The target is heme oxygenase from Pontixanthobacter luteolus.

Target sequence: MREATSAEHELTELAFEKFDLANPADYTAFLTVHRAALAELEPGLQHAGWSEWKPRLPMAADDLLTLSGEIHVSPCSADRQYDDAAAWGVQYVLEGSRLGGQILCQRIPTGSPRSYLASTPETGRNWRAFCDALDEQAQQHPTAWLDRALTGAKSAFRTFQTLAHKSESSE

Starting minibinder sequence: SAIEAAVAAIERLNAEGKSTILEYHNYYRYLLEVQDSPEVTPALRARIQALKAAVKRQYLKLQEELRRQ

The two are predicted to dock like this:
Amino acid sequence: MREATSAEHELTELAFEKFDLANPADYTAFLTVHRAALAELEPGLQHAGWSEWKPRLPMAADDLLTLSGEIHVSPCSADRQYDDAAAWGVQYVLEGSRLGGQILCQRIPTGSPRSYLASTPETGRNWRAFCDALDEQAQQHPTAWLDRALTGAKSAFRTFQTLAHKSESSE
Amino acid sequence: SAIEAAVAAIERLNAEGKSTILEYHNYYRYLLEVQDSPEVTPALRARIQALKAAVKRQYLKLQEELRRQ
């Protein structure tokens, strides 16, 4: 999984390189893009993929509300369904992104809300548990299952990329 | 080869300097996806690496210009 998605991960890092998290305006813009991405990706994960997975949209939305006072959280929609393999791929991207949050959290301005980026002792345990569960799923299914999971992961990375480019306005 | 033809086309588009930020992003994606393909010769791989660096520079330049707007 990691090697097969490394290009999309690098492209995502490139699209986010413009954000200086120590700058309050850039931190707000960073969270705005992440909240928008979670609002697109997370509603369809309620009934697919890893059963222990938990959404992070509320944390991003709460931090933004504290920073700006203007952001409305989109309600979770239950009318969208993911292919189950693809949902595991999306969750891979979302769970993997939490591992870097503690490093990024050290760079944000003093006193800024950090519930989205902050790691807990559960963060590492959840990642290991997710990877173990993903490996079990891959072993129980034909190779085409992993291809569909890979498609889900790439689509999640591309969602972040598209929204980061939209934050630069039109083009 | 098809990869060599695509690399040559991206070289021309990059030299023209008129691509959008999304087009540069897509050029970079393509180059990442093909760079380790078994049909890529060492000479073509060197061209791909040089082109990746050039495309990335154009992308970052445009990204900074758009941010200042």
């Amino acid at each position: 999984m990691r090697e097969a998605t490394s290009a999309e991960h690098e492209l995502t890092e490139l699209a986010f390189e413009k954000f200086d998290l120590a700058n309050p305006a850039d931190y707000t813009a960073f969270l705005t893009v992440h909240r928008a991405a979670l609002a697109e990706l997370e509603p369809g994960l309620q009934h697919a993929g890893w059963s222990e997975w938990k959404p992070r949209l509320p944390m991003a939305a709460d931090d933004l509300l504290t920073l700006s006072g203007e952001i409305h959280v989109s309600p979770c929609s239950a009318d969208r369904q993911y292919d189950d393999a693809a949902a595991w791929g999306v969750q891979y991207v979302l769970e993997g992104s939490r591992l870097g949050g503690q490093i990024l959290c050290q760079r944000i301005p003093t006193g800024s809300p950090r519930s989205y980026l902050a790691s807990t002792p559960e963060t590492g345990r959840n990642w290991r548990a997710f990877c173990d569960a993903l490996d079990e799923q891959a072993q129980q299914h034909p190779t085409a299952w992993l291809d569909r999971a890979l498609t889900g992961a790439k689509s999640a990375f591309r969602t972040f990329q598209t929204l980061a480019h939209k934050s630069e306005s039109s083009e | 080869s098809a990869i060599e033809a695509a690399v040559a086309a991206i070289e021309r588009l990059n030299a023209e300097g008129k691509s959008t930020i999304l087009e540069y992003h897509n050029y970079y994606r393509y180059l990442l996806e093909v760079q380790d393909s078994p049909e890529v010769t060492p000479a073509l791989r060197a061209r791909i690496q040089a082109l990746k660096a050039a495309v990335k520079r154009q992308y970052l330049k445009l990204q900074e210009e758009l941010r200042r707007q």

All structures and outcomes below come from a structural model, so they are plausible predictions that no measurement has verified.

The first design combines L60M and Q63D, and it is a poorer predicted binder than the starting sequence, which remains the incumbent. In the binder's third helix, Leu60 rests against the target's Leu14 and Glu17, while Gln63 hydrogen-bonds to the target backbone at Leu14 and Ala15 and touches Lys18. The variant cannot be placed reliably on the target. Aspartate is shorter than glutamine and cannot donate hydrogen bonds, and methionine is floppier than leucine, so either swap could be responsible.

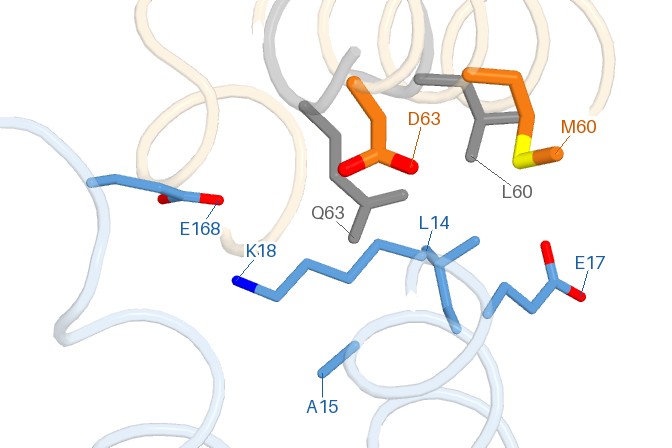
L60M and Q63D near the target's Leu14, Ala15, Glu17 and Lys18, with old side chains in gray, new ones in orange and target residues in blue. Each close-up shows one of several predicted models, with close polar atoms joined by dashes; the text goes by what most predictions agree on, which may be fewer bonds.

Pairing R29Y with Y59F is predicted to be harmful. Arg29, in the binder's second helix, forms a salt bridge with the target's Glu8, hydrogen-bonds to Gln161 and leans on Leu11. Tyr59, in the third helix, touches the target's Leu14 and hydrogen-bonds to His165. The swaps remove the charge from one and the hydroxyl from the other, which may be why no dependable binding mode emerges.

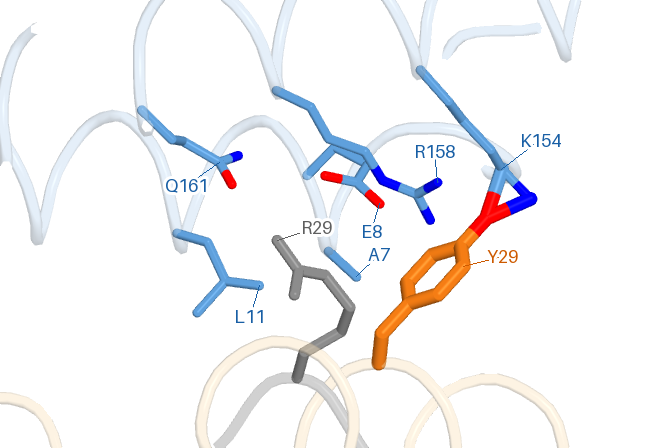
R29Y near the target's Glu8, Leu11, Arg158 and Gln161.

With L60Y and R67I, the design is a poorer predicted binder, and its position on the target is uncertain. Isoleucine cannot reproduce the salt bridge from the binder's Arg67 to the target's Asp26. Tyrosine may also be too bulky for the space Leu60 occupies beside the target's Leu14 and Glu17.

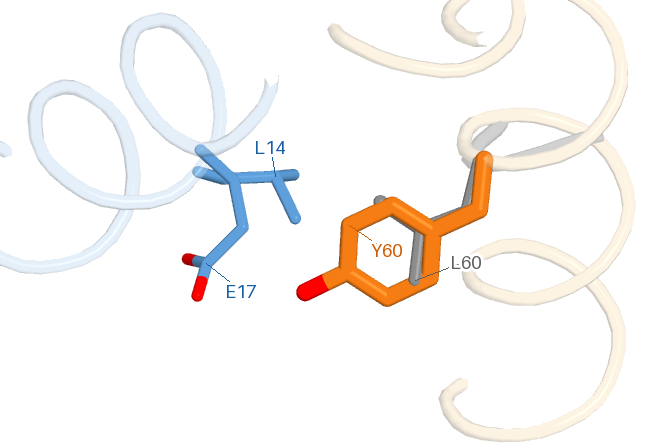
L60Y beside the target's Leu14 and Glu17.

Y28L, in the second helix, is predicted to be harmless, though with no gain the incumbent stays. The binder's Tyr28 hydrogen-bonds to the target's Glu10 and lies against Leu11 and Leu14. Leucine gives up the hydrogen bond and only grazes the two target leucines, which suggests that the tyrosine's contacts are dispensable.

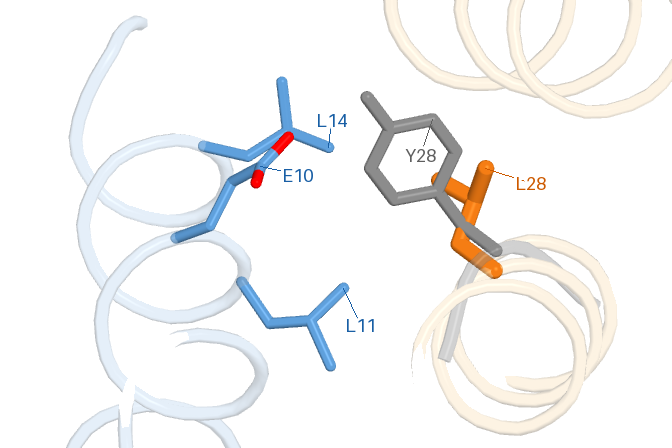
Y28L with the target's Glu10, Leu11 and Leu14.

The swaps L32R and Y59L together are predicted to be harmful. Leu32, in the binder's second helix, nestles against the target's Ala7, Glu10 and Leu11, a partly nonpolar surface that may not accommodate a long, charged arginine. Leucine at binder position 59 cannot hydrogen-bond to the target's His165. The model finds no convincing arrangement for the complex.

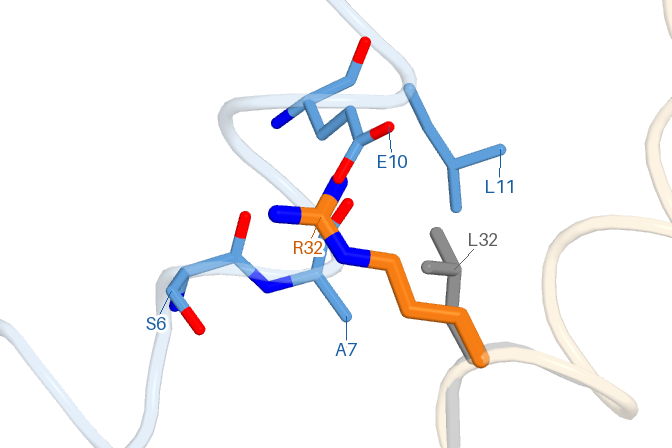
L32R, laid onto the earlier design's pose, near the target's Ala7, Glu10 and Leu11.

A more conservative pair at the same positions, L32I and Y59F, also gives a poorer predicted binder with no settled placement. Isoleucine branches closer to the backbone than leucine and may fit differently against the target's Ala7 and Leu11. Phenylalanine keeps the ring of Tyr59 but lacks the hydroxyl that reaches the target's His165. The cost cannot be divided between the swaps.

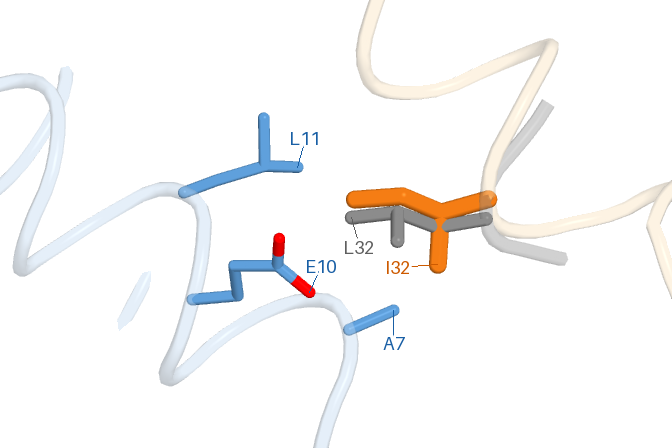
L32I against the target's Ala7, Glu10 and Leu11.

R29K alone is predicted to be harmful, leaving the binding mode unresolved. Lysine retains the positive charge, so charge alone appears insufficient. Arginine's longer side chain ends in a broad guanidinium group, which probably lets it engage the target's Glu8 and Gln161 at once, despite the like charge of the target's Arg158 nearby.

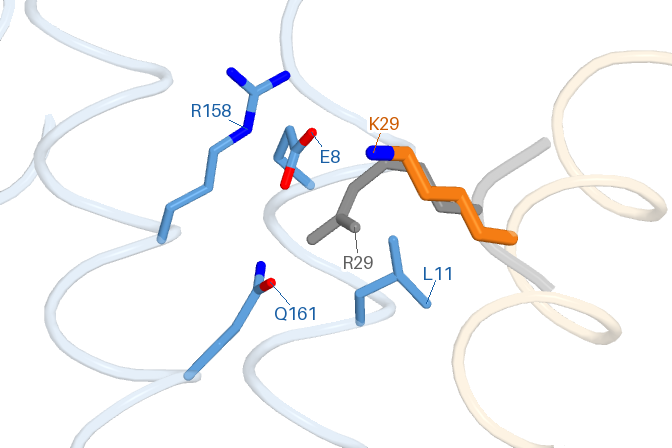
R29K among the target's Glu8, Leu11, Arg158 and Gln161.

Y28K yields a poorer predicted binder that the model cannot dock with confidence. A lysine might in principle pair with the target's Glu10, but this position also faces Leu11 and Leu14. Since leucine is tolerated here, the likely difficulty is placing a charge against that nonpolar patch.

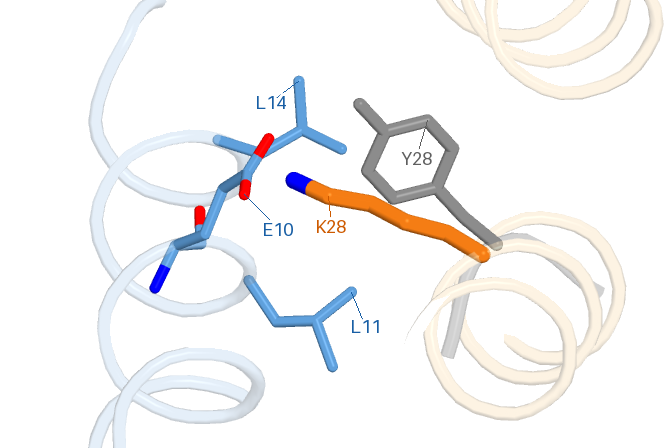
Y28K, laid onto the earlier design's pose, with the target's Glu10, Leu11 and Leu14.

The design carrying H25Y and Y28I is a far better predicted binder and becomes the incumbent. In the second helix, His25 hydrogen-bonds to the backbone of the target's Leu11 and touches Leu11, Gln161 and His165. Tyr25 preserves all this and extends to Leu14 and Ala15. One turn along, Ile28 drops the hydrogen bond to the target's Glu10 but stays against Leu11 and Leu14.

Elsewhere, the binder's Lys56 gains a salt bridge to the target's Glu17, and Gln63 trades its backbone hydrogen bonds for contact with the target's Glu168. Fuller coverage of the nonpolar patch is a reasonable explanation for the gain, although the credit belongs to the two swaps jointly.

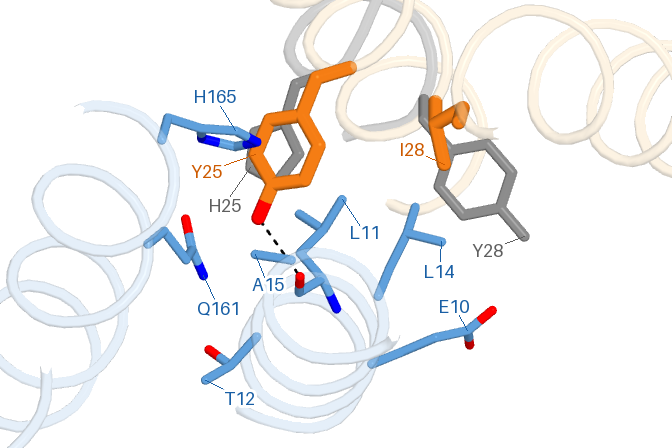
H25Y and Y28I with the target's Leu11, Leu14, Ala15, Gln161 and His165.

L32P is predicted to be very harmful to this new incumbent. Leu32 sits against the target's Glu10 and Leu11, whereas the proline variant has no reliable placement. Proline lacks the backbone amide hydrogen that a helix needs, so it probably distorts the second helix as well as removing leucine's contacts.

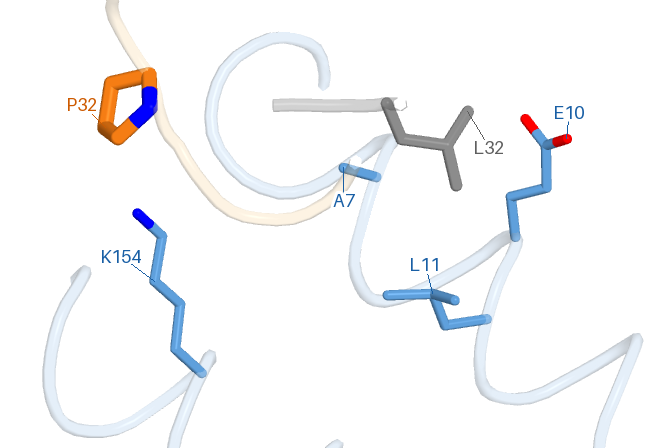
L32P, laid onto the earlier design's pose, near the target's Ala7, Glu10 and Leu11.

Combining Y59R with Q63H makes a much poorer predicted binder, whose position on the target is in doubt. Arginine puts a charge where the ring of Tyr59 meets the target's Leu14, and it may not reproduce the hydrogen bond to His165. Histidine replaces a glutamine that now touches the target's Lys18 and hydrogen-bonds to Glu168. This design alone cannot separate the two effects.

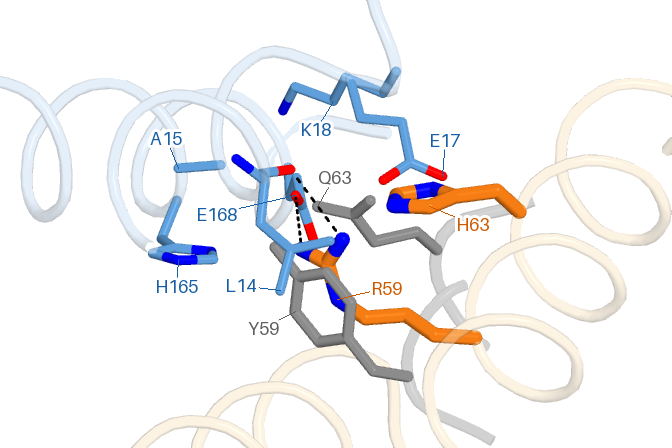
Y59R and Q63H near the target's Leu14, Lys18, His165 and Glu168.

I28A with K56E is predicted to be very harmful, and no trustworthy complex results. Alanine is probably too small to cover the target's Leu11 and Leu14 as Ile28 does. In the third helix, glutamate replaces the lysine that pairs with the target's Glu17, potentially turning attraction into repulsion.

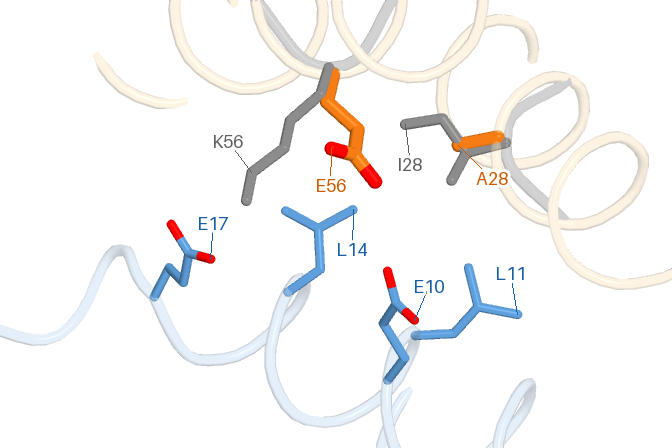
I28A and K56E, laid onto the earlier design's pose, with the target's Glu10, Leu11, Leu14 and Glu17.

Q63H by itself is predicted to be helpful, and this design takes over as the incumbent. His63 still touches the target's Lys18 and Glu168, but the hydrogen bond to Glu168 disappears, as does the contact between the binder's Ile28 and the target's Leu11. These changes do not explain the gain. The result does point to Y59R as the likely source of harm when the two swaps are combined.

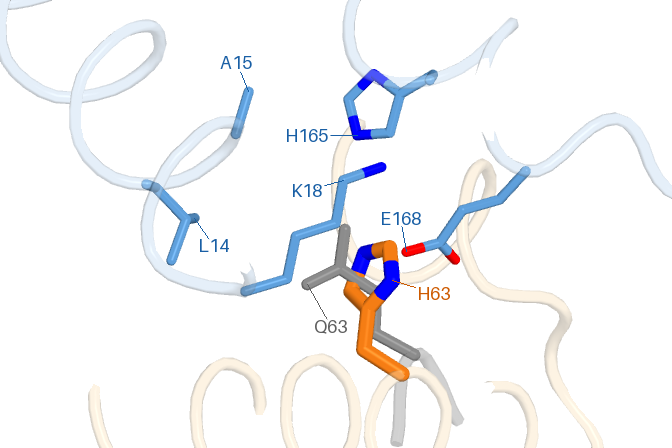
Q63H near the target's Lys18, His165 and Glu168.

R29H produces a far poorer predicted binder. Histidine keeps the contact with the target's Leu11 but loses both the salt bridge to Glu8 and the hydrogen bond to Gln161. Being shorter and mostly uncharged, it avoids the repulsion from the target's Arg158, yet that relief appears to count for much less than the lost polar bonds.

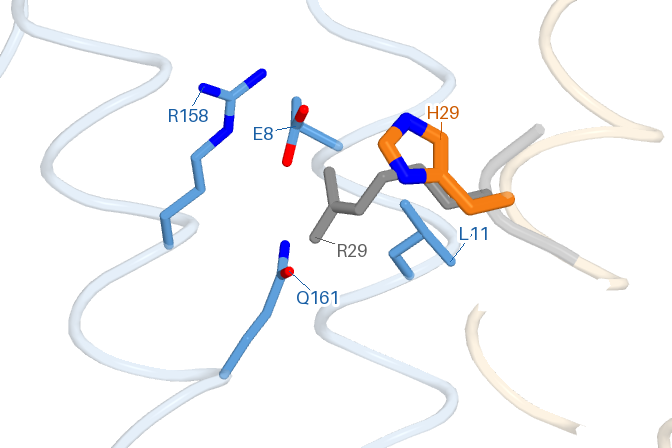
R29H among the target's Glu8, Leu11, Arg158 and Gln161.

Together, I28V and L66R are predicted to be helpful, and both pass into a new incumbent. Val28 touches the target's Leu11 as well as Leu14, where Ile28 was reaching only Leu14. Near the end of the third helix, Leu66 merely brushes the target's Glu168, whereas Arg66 forms salt bridges with Glu168 and Glu171.

The binder's Ile21 and Leu22 also come up against the target's Glu168, and Leu32 regains contact with Ala7, although Lys56 loses its salt bridge to Glu17. Closer seating and better charge pairing may both contribute, and neither swap can claim the gain alone.

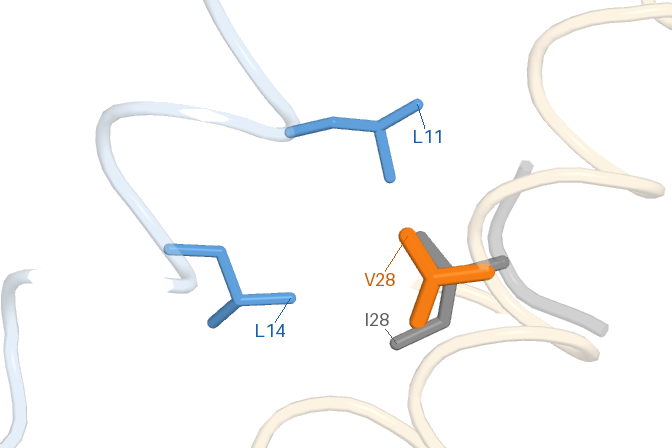
I28V against the target's Leu11 and Leu14.

The design with V28Y and Y59L is a much poorer predicted binder and finds no definite position. Tyrosine occupies position 28 in the starting binder, but with Tyr25 now also against the target's Leu11 and Leu14, there may be less room for it. Leucine at binder position 59 again forfeits the hydrogen bond to the target's His165.

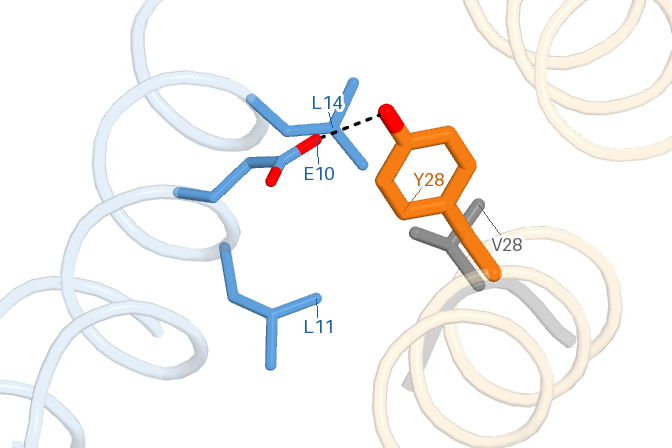
V28Y with the target's Glu10, Leu11 and Leu14.

A2S is predicted to be harmless but brings no advantage, so it is not kept. Neither alanine nor serine at this spot in the first helix makes lasting contact with the target. The binder's Ile21 and Leu22 lose touch with the target's Glu168 at no evident cost, suggesting that those contacts are minor.

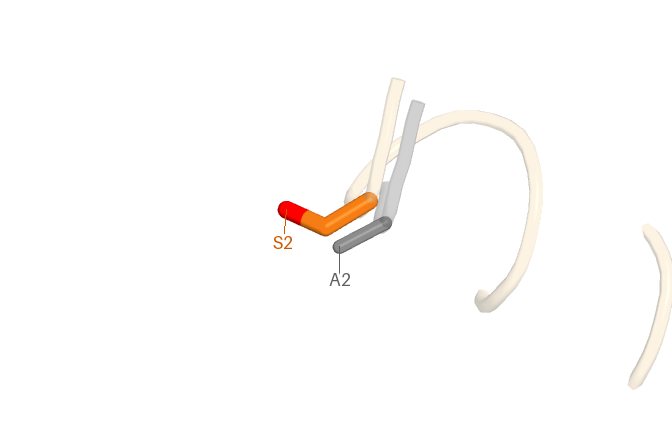
A2S, with no target residue close enough to be drawn.

V28L is predicted to be harmful. Valine sits snugly against the target's Leu11 and Leu14, while the larger leucine only skims them. The binder's Leu32 also parts from the target's Ala7, Ile21 and Leu22 leave Glu168, and the binder's Glu33 moves near the like-charged Glu8 of the target. Leucine matches tyrosine in the starting design but falls short of valine here, perhaps because a compact, beta-branched side chain lets the helix settle closer.

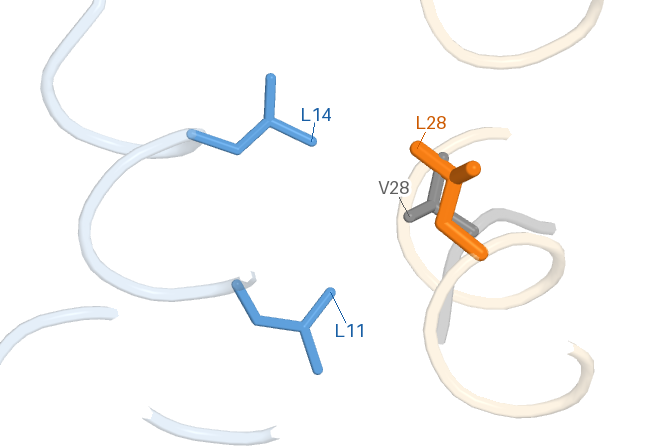
V28L against the target's Leu11 and Leu14.

E16G with A54K gives neither a better nor a poorer predicted binder, and the incumbent stands. These positions, in the first and third helices, have no persistent contact with the target before or after the swaps, which fits their lack of effect.

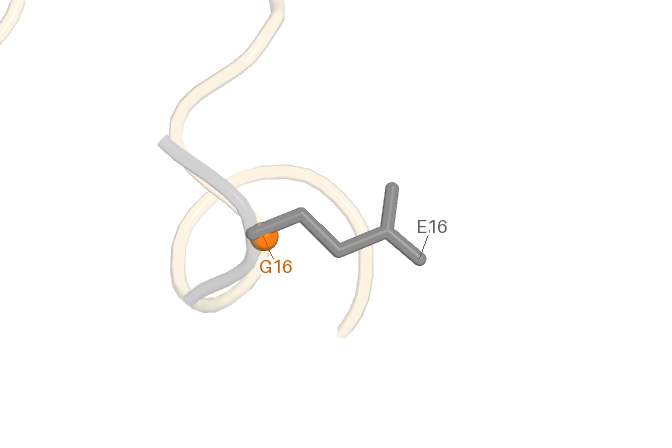
E16G, with no target residue close enough to be drawn.

The best design overall is the incumbent carrying H25Y, Y28V, Q63H and L66R relative to the start. It is a far better predicted binder than the starting sequence, and its interface is modelled with confidence.

Final sequence: SAIEAAVAAIERLNAEGKSTILEYYNYVRYLLEVQDSPEVTPALRARIQALKAAVKRQYLKLHEERRRQ

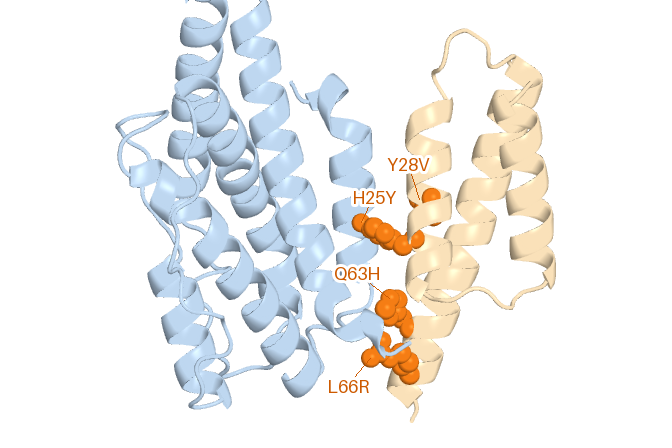
The whole final complex, with the target in pale blue, the binder in pale orange and the side chains that differ from the start as orange spheres.

The predictions favor a binder whose second and third helices cover the target's Leu11 and Leu14 with well-fitted, largely nonpolar side chains. The preferred set is tyrosine at position 25, which also hydrogen-bonds to the target backbone, a compact beta-branched residue at 28, and leucines at 32 and 60. Tyr59 adds a hydrogen bond to the target's His165. Every design that replaces Tyr59 or Leu60 fares worse, though always with a second swap present.

Around this patch, the predictions favor positive side chains facing the target's acidic residues. The clearest case is the binder's Arg29, which links the target's Glu8 and Gln161 and for which neither lysine nor histidine substitutes. In the final complex, the binder's Lys52 and Lys56 pair with Glu10, Arg66 with Glu168 and Glu171, and Arg67 with Asp26. Histidine is preferred to glutamine at binder position 63, beside the target's Lys18.

The predictions argue against a charge at binder position 28, leucine there in place of valine, and proline at 32. More tentatively, they disfavor arginine at 59 and acidic residues at 56 or 63. The swaps tried away from the interface offer no predicted benefit.